# Antibody Fv designs against a Pseudomonadota globin

The binder covers a mostly helical surface of a globin from Pseudomonadota. Alanines and a tyrosine form a nonpolar patch, flanked by acidic side chains, and a nearby loop presents a proline and an arginine.

Target sequence: MKDIAQAIGRATVDAVVADFYTRVRAHPRLSIPFARVADWPRHEAHIAHFWWTSLGGERYLDVDYRVGPKHVEVGVTDALLDDWLALFATTLADHLPDELAAPWYERAARIGQSLLFLAAFAGHPHGGAPGGRA

Starting Fv: VH: EVQLVQSGAEVKKPGESLKISCKASGYKSFILQIGWVRQMPGKGLEWMGIIAVNVSRIRYSPSFQGQVTISADKSISTAYLQWSSLKASDTAMYYCARIKPPSRAIDYWGQGTLVTVSS VL: DIQMTQSPSSLSASVGDRVTITCQASQDIYNSLNWYQQKPGKAPKLLIYDASKLQTGVPSRFSGSGSGTDFTLTISSLQPEDIATYYCQQGFDPSNLTFGQGTKVEIK

Predicted complex (target, then binder):
């Protein structure tokens, strides 16, 4: 059984997510879509849980993080995804050996590509503008 | 030590297809990003596009979108640049380039592949 | 697209001269500007990345400065081996890593 989550550990997933979003807030382009986040600890906790379960971990929060609708709302573009993946790769490398960083990075890239397809189907006229909120 | 080794020089006629290669070795990162740069005779450097080899994510310069195909084989750390129908104006030196995040600087260059398309 | 404009397109200077090459971006690219040297018949070589950081193995007479839209490559004392064409390149736009048109440096 390839249990990436257990090999990384929950504490490390939390640390990567916290560090990553600290870097996002300082990034000249990535910071813009996240300017409206009011409760960063709660937001990061939900994202960390999402990654934990995506990597094969058992659920530990009673929340559904709706990746698809949220990213259609924000207006994911190829340019934003490129910046996001580059920053995430650097963050992973600072926390993990390549053997653990690589499968997490590859999963993030696949999820990102799926979100671009969802945004295209939603008919967004431009990459930065959200369509609406649920 | 990182090395980018490109396939050899090509002499082609207009209308022919061509696929050139760039094999990367000696890198220690889980990320391999390979770009392609054109230099026409006596001219400057032109960005063509990039592939993130491990995830097959491809981005083209607007000038080259639809003119070439960039691809890769992750299992042999090799990127490709491909034309379905060469034109005389495709005569150039083609470099592959290792892209270093986050700066996106090119810290390693291939030796170049000279493509000559004679009409 | 981010346009990169180099100045001058060519220059001629004496050995020992201070040489300055400028690069202007059509929009704010922060510090995401890289410099390359290309000698005739050779692949380019990275000199400076992130506007001011010297690549390993590059002589200390090369330096870079600037941020935002205006950037400068300086050769503090030109040497005969510095005859080359110099290019700037922006790394800010992940989809289109555009180059300046180049600056040819010659010895008088």

HC and LC mark the binder's heavy and light chains, and residues without either label belong to the target. Numbering is sequential along each chain. Every structure and binding effect described here is computed, not measured. Each design is compared with the working design, the best so far, which is initially the starting Fv.

## 1. HC S29T + HC I31N

In CDR-H1, HC Ser29 grazes Asp98 and HC Ile31 rests on Ala89. For this binder, the pair is predicted to be binding-neutral, and it is not kept. Both replacements make the same contacts as before, suggesting some tolerance at these positions.

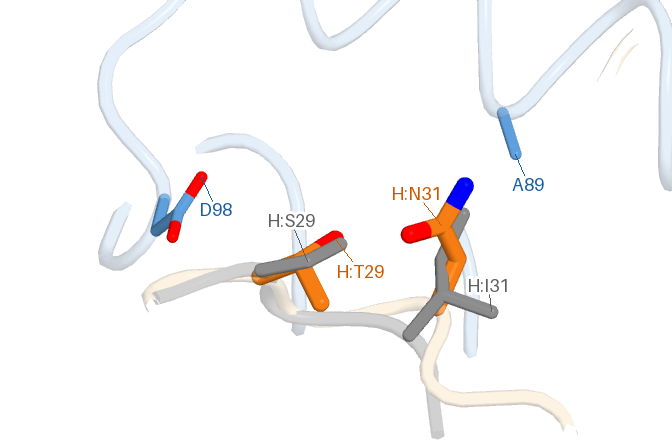
HC S29T + HC I31N near Ala89 and Asp98, with old side chains gray, new ones orange and target residues blue. The close-ups each come from a single predicted structure, whose polar contacts are dashed; the text goes by what most predictions agree on, which may be fewer bonds.

## 2. HC V55I + LC P94E

HC Val55 (CDR-H2) lies against Tyr105, Glu106 and Ala109, and LC Pro94 (CDR-L3) against Asp82. The combination makes for a worse predicted binder. HC Ile55 keeps the valine's contacts, whereas LC Glu94 brings a negative charge beside Asp82, making repulsion the likelier cause.

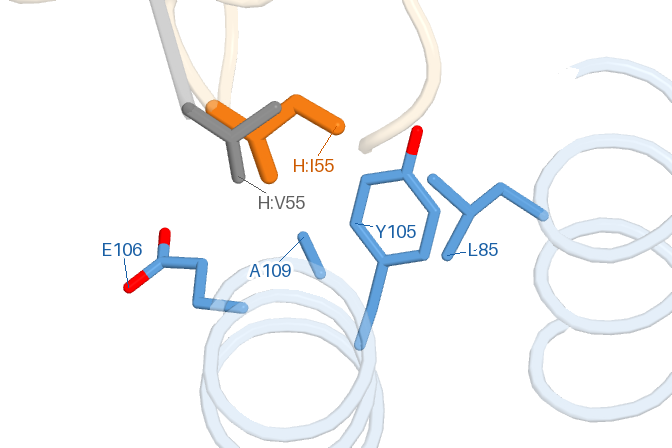
HC V55I with Leu85, Tyr105, Glu106 and Ala109.

## 3. HC I31E + LC P94E

Glutamates replace HC Ile31, on Ala89, and LC Pro94, on Asp82. These mutations weaken computed binding. HC Glu31 shifts to Tyr105, and LC Glu94 sits near both Asp82 and Asp83. Repulsion again seems plausible, and new hydrogen bonds to Arg29 do not rescue the design.

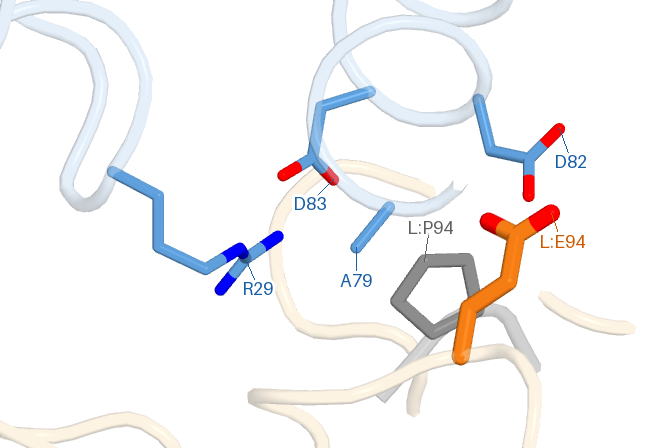
LC P94E with Arg29, Ala79, Asp82 and Asp83.

## 4. HC F30D + LC Y30R

HC Phe30 (CDR-H1) nestles among Ala89, Ala93, Asp98, Ala101, Ala102 and Tyr105, while LC Tyr30 (CDR-L1) touches Pro28. The pair severely hinders predicted binding, and the Fv cannot be placed reliably. A carboxylate in the nonpolar patch is probably costly, though an arginine near Arg29 could also contribute.

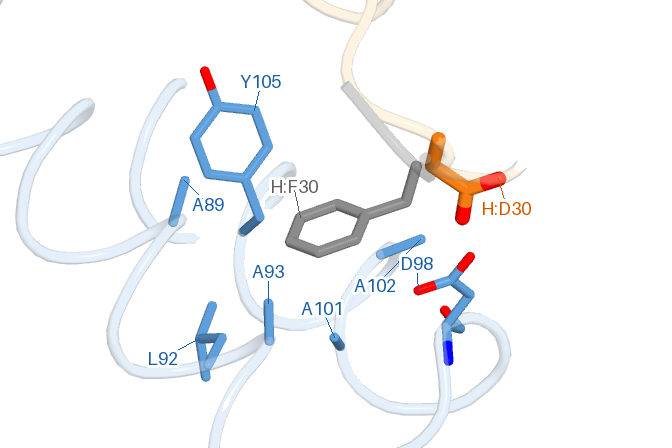
HC F30D laid onto the working design's pose, with Ala89, Ala93, Asp98 and Tyr105.

## 5. HC I31T + HC R57K

HC Ile31 touches Ala89. HC Arg57 (CDR-H2) forms salt bridges with Asp78 and Asp82, lies against Leu81, and hydrogen-bonds to Gln113 and the Asp78 backbone. The mutations yield a worse binder in the model. HC Thr31 stays on Ala89, but HC Lys57 retains only the Asp78 salt bridge and the Gln113 bond. Lysine apparently cannot span the acids as arginine's broad guanidinium group does.

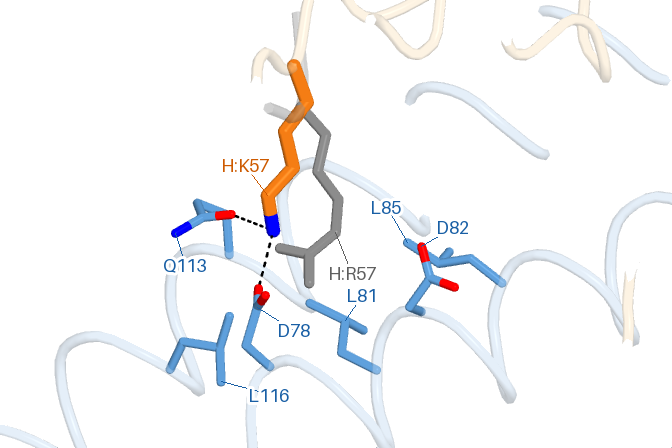
HC R57K with Asp78, Leu81, Asp82 and Gln113.

## 6. HC F30H + LC S95H

HC Phe30 occupies the alanine patch, and LC Ser95 (CDR-L3) only brushes Asp82. Histidines at both sites weaken predicted binding. HC His30 hydrogen-bonds to Asp98 and the Ala89 backbone, while LC His95 bonds to Asp82 and reaches Asp78 and Ala79. These bonds may not repay the cost of burying polar rings.

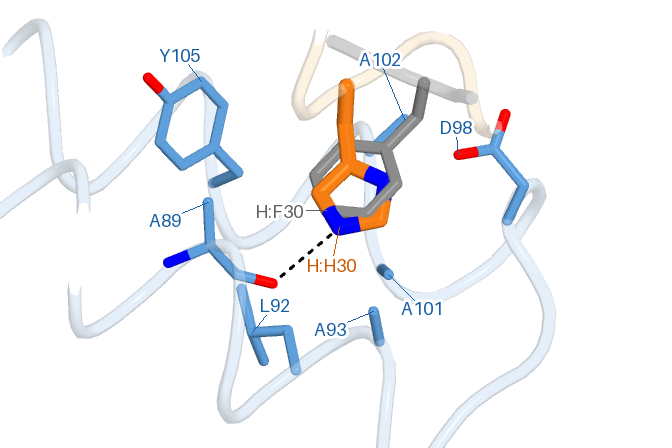
HC F30H with Ala89, Ala93, Asp98 and Tyr105.

## 7. LC F92Y + LC P94M

LC Phe92 (CDR-L3) touches Pro28 and Arg29, with a backbone hydrogen bond to the latter, and LC Pro94 touches Asp82. This pair is computed to be binding-neutral and is set aside. LC Tyr92 keeps only its packing on Arg29, and LC Met94 stays on Asp82. Neither original side chain appears essential.

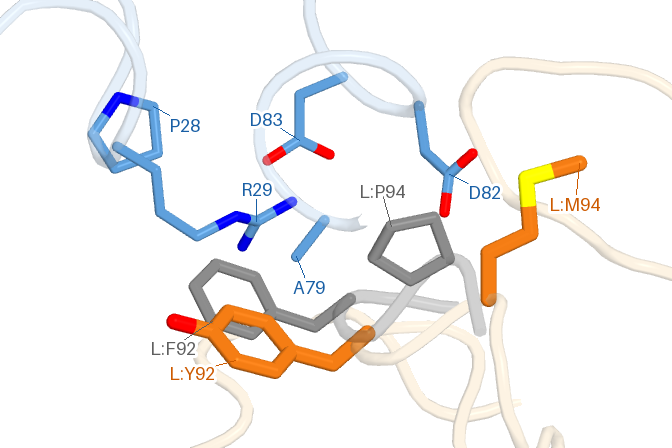
LC F92Y + LC P94M with Pro28, Arg29, Asp82 and Asp83.

## 8. HC F30Y + HC V55L

HC Phe30 and HC Val55 both contact Tyr105, the former from the alanine patch and the latter beside Glu106 and Ala109. Their replacement makes for a worse predicted binder. HC Tyr30 loses Ala89 and Ala93, and HC Leu55 holds only Ala109. The added hydroxyl or leucine's different branching may spoil the fit.

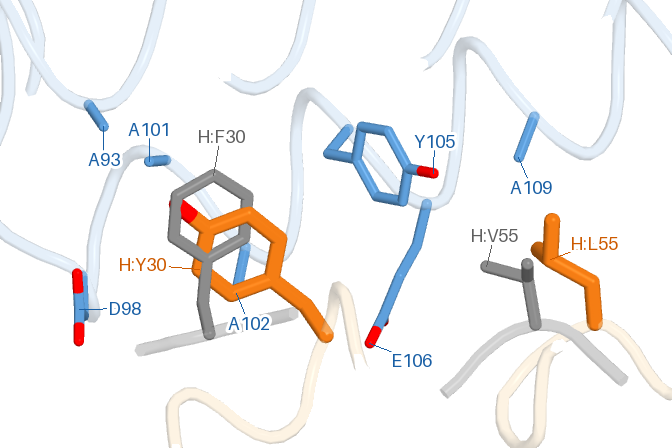
HC F30Y + HC V55L with Ala93, Tyr105, Glu106 and Ala109.

## 9. HC F30M + HC R57K

HC Phe30 covers the alanine patch, and HC Arg57 bridges Asp78 and Asp82. The double mutation weakens modelled binding. HC Met30 reaches Leu92 but gives up Ala93, Asp98 and Ala102, while HC Lys57 keeps only its Asp78 salt bridge. Either loss could account for the decline.

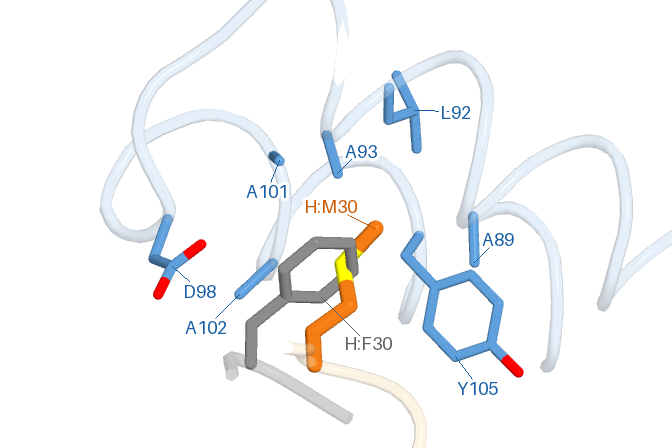
HC F30M with Ala89, Leu92, Ala101 and Tyr105.

## 10. HC F30L + HC R59K

HC Phe30 sits in the alanine patch. HC Arg59 (CDR-H2) lies against Asp78 and Asp82, bonding to the backbone of the first and forming a salt bridge with the second. The pair is expected to hinder binding. HC Leu30 keeps the ring's partners except Asp98, and HC Lys59 makes only a salt bridge with Asp78. Conserving hydrophobicity and charge seems insufficient without the original shapes.

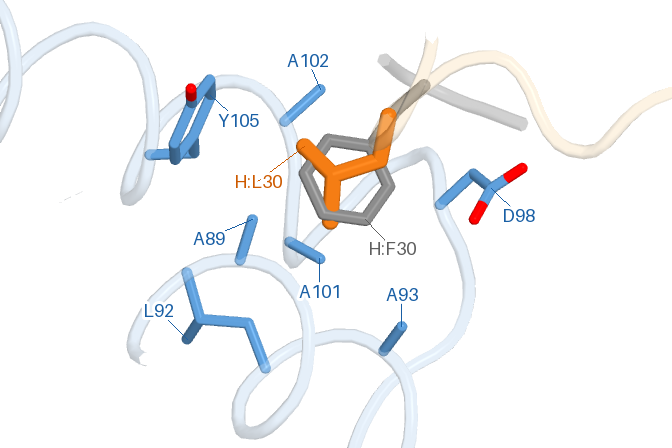
HC F30L with Ala89, Ala93, Asp98 and Tyr105.

## 11. HC V55I + LC F92Y

HC Val55 contacts Tyr105, Glu106 and Ala109, and LC Phe92 contacts Pro28 and Arg29. The result is an essentially unchanged predicted binder, so the working design stands. HC Ile55 preserves its site's contacts, while LC Tyr92 loses Pro28 and adds a hydrogen bond to Arg29, perhaps an even exchange.

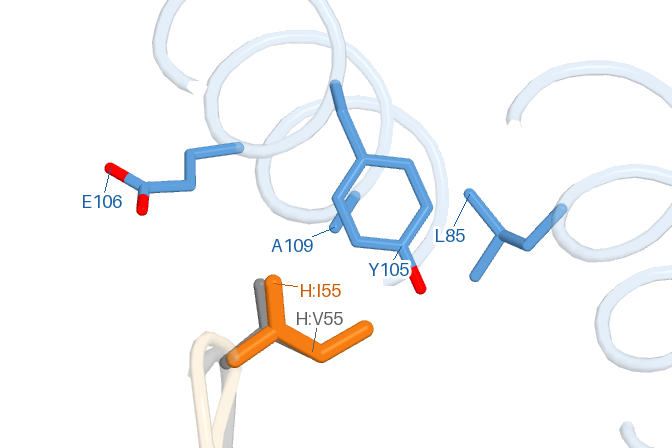
HC V55I with Leu85, Tyr105, Glu106 and Ala109.

## 12. HC V55M + HC R104H

HC Val55 rests by Tyr105 and Ala109. HC Arg104 (CDR-H3) forms a salt bridge with Asp83, despite lying near the like-charged Arg29. These mutations sharply weaken predicted binding, leaving no trustworthy model of the complex. A shorter, mostly neutral histidine would probably forfeit the salt bridge, but methionine may also fit poorly.

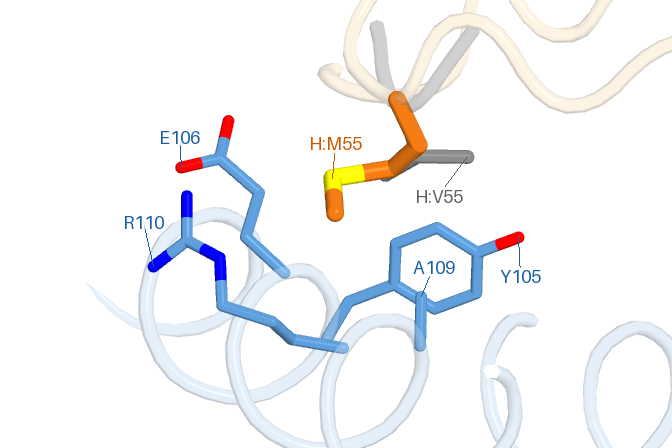
HC V55M with Tyr105, Glu106, Ala109 and Arg110.

## 13. HC V55I + LC P94Y

HC Val55 meets Tyr105, Glu106 and Ala109, and LC Pro94 meets Asp82. For this binder, the pair is predicted to help binding, and it enters the working design. Both residues keep the same partners, and HC Arg57 loses its bond to Gln113, so the contacts do not explain the gain. Earlier designs with HC V55I brought no improvement, which points tentatively to LC Tyr94 or the combination.

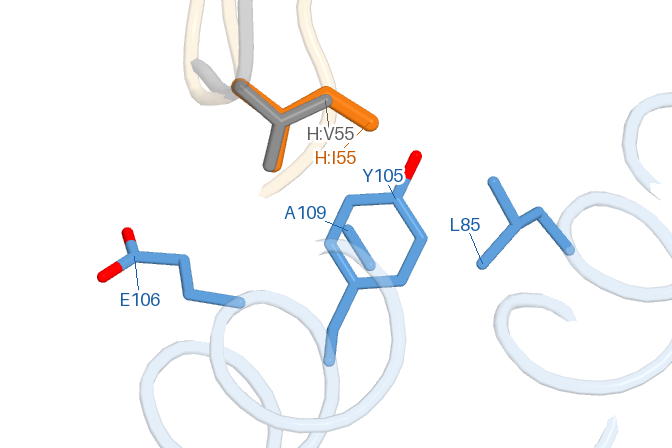
HC V55I with Leu85, Tyr105, Glu106 and Ala109.

## 14. HC F30I + HC I55W

HC Phe30 fills the alanine patch, and HC Ile55 lies on Tyr105, Glu106 and Ala109. The mutations make for a far worse predicted binder, with no dependable binding orientation. Removing the phenyl ring and forcing a bulky indole against the helix could each be responsible.

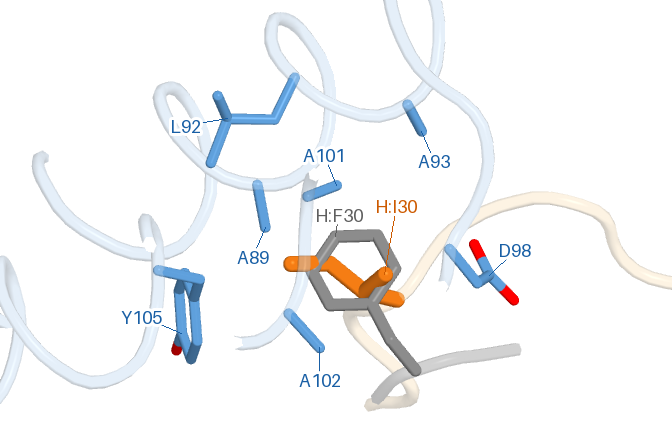
HC F30I with Ala89, Ala93, Asp98 and Tyr105.

## 15. HC P102V + LC F92N

HC Pro102 (CDR-H3) skims Thr90, while LC Phe92 lies against Arg29 and bonds to it through the backbone. These mutations strengthen computed binding and are carried forward. HC Val102 lightly touches Ala86 and Thr90, and LC Asn92 hydrogen-bonds to Arg29. An amide may suit the arginine, or removing proline may let CDR-H3 settle.

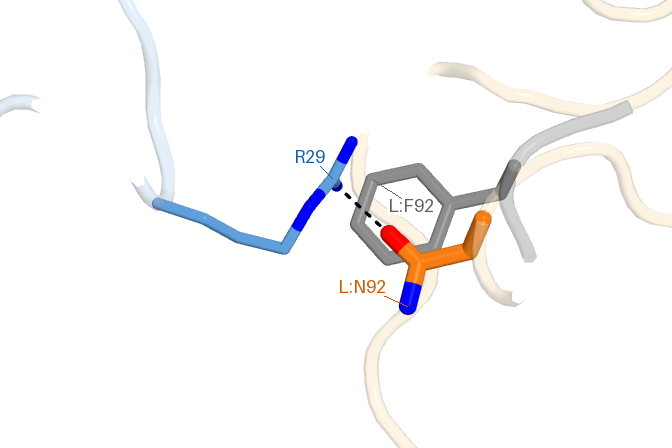
LC F92N with Arg29.

## 16. LC Y94N + LC L97Q

In CDR-L3, LC Tyr94 touches Asp82 and LC Leu97 has no consistent target contact. The pair helps predicted binding and joins the working design. LC Asn94 stays on Asp82, and LC Gln97 likewise makes no lasting contact. Elsewhere, HC Ile31 gains Thr90, HC Pro101 gains Ala86 and HC Val102 gains Leu87, suggesting an indirect improvement in heavy-chain seating.

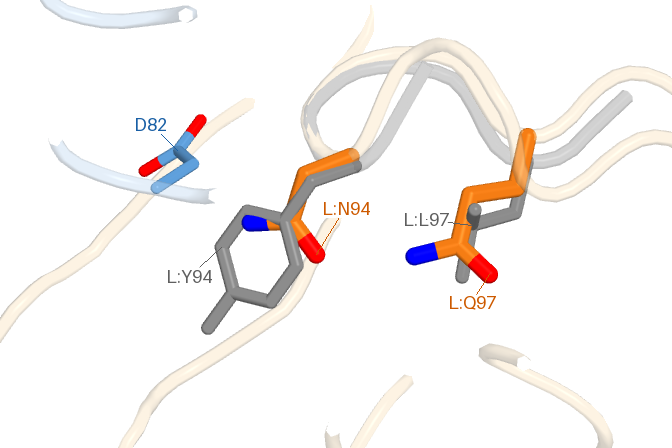
LC Y94N + LC L97Q with Asp82.

## 17. HC I55L + LC N92W

HC Ile55 contacts Tyr105, Glu106 and Ala109, and LC Asn92 touches and hydrogen-bonds to Arg29. The combination makes for a much worse predicted binder. HC Leu55 keeps the same partners, while LC Trp92 lies on Pro28 and Arg29 without the bond. Tryptophan may be too bulky, although HC Leu55 also featured in the weaker design 8.

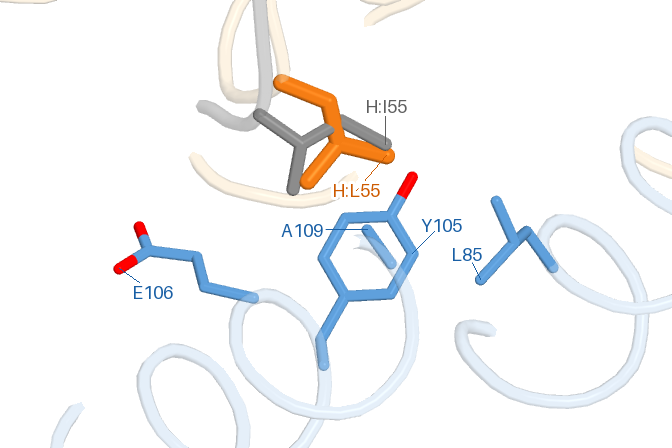
HC I55L with Leu85, Tyr105, Glu106 and Ala109.

## The final design

Design 16 is the best overall, carrying HC V55I + HC P102V + LC F92N + LC P94N + LC L97Q. Its interface is confidently modelled, and it is predicted to bind far better than the starting Fv.

Final Fv: VH: EVQLVQSGAEVKKPGESLKISCKASGYKSFILQIGWVRQMPGKGLEWMGIIAVNISRIRYSPSFQGQVTISADKSISTAYLQWSSLKASDTAMYYCARIKPVSRAIDYWGQGTLVTVSS VL: DIQMTQSPSSLSASVGDRVTITCQASQDIYNSLNWYQQKPGKAPKLLIYDASKLQTGVPSRFSGSGSGTDFTLTISSLQPEDIATYYCQQGNDNSNQTFGQGTKVEIK

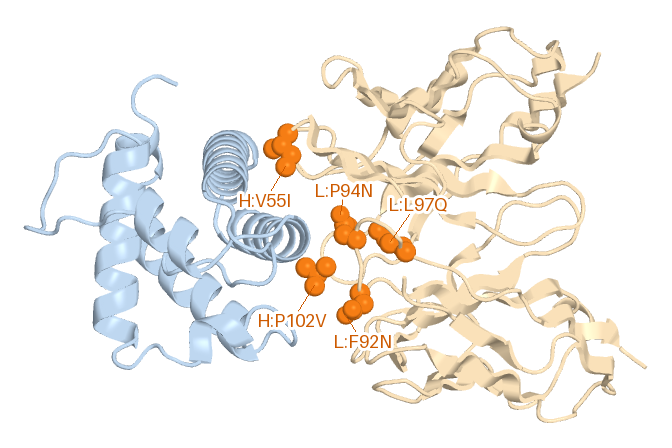
The final complex, with the target pale blue, the binder pale orange and side chains that differ from the start as orange spheres.

## What the target wants from a binder

Because mutations came in pairs, preferences at single positions are inferences. The predictions favor HC Phe30 in the alanine patch beside Tyr105, since every design replacing it fares worse. They also favor a compact, β-branched residue at HC 55, either isoleucine or valine.

The acidic surface appears to want arginine: HC Arg57 and HC Arg59 at Asp78 and Asp82, and HC Arg104 at Asp83. Framework HC Lys74 adds a salt bridge with Glu106, though it is never varied. The best prediction also has HC Val102 against Ala86 and Leu87, LC Asn92 at Arg29, LC Asn94 at Asp82, and LC Gln97 without a steady contact.

The predictions argue against an acid at LC 94, lysine at HC 57 or HC 59, and histidine at HC 104. They also disfavor leucine, methionine or tryptophan at HC 55, and tryptophan at LC 92.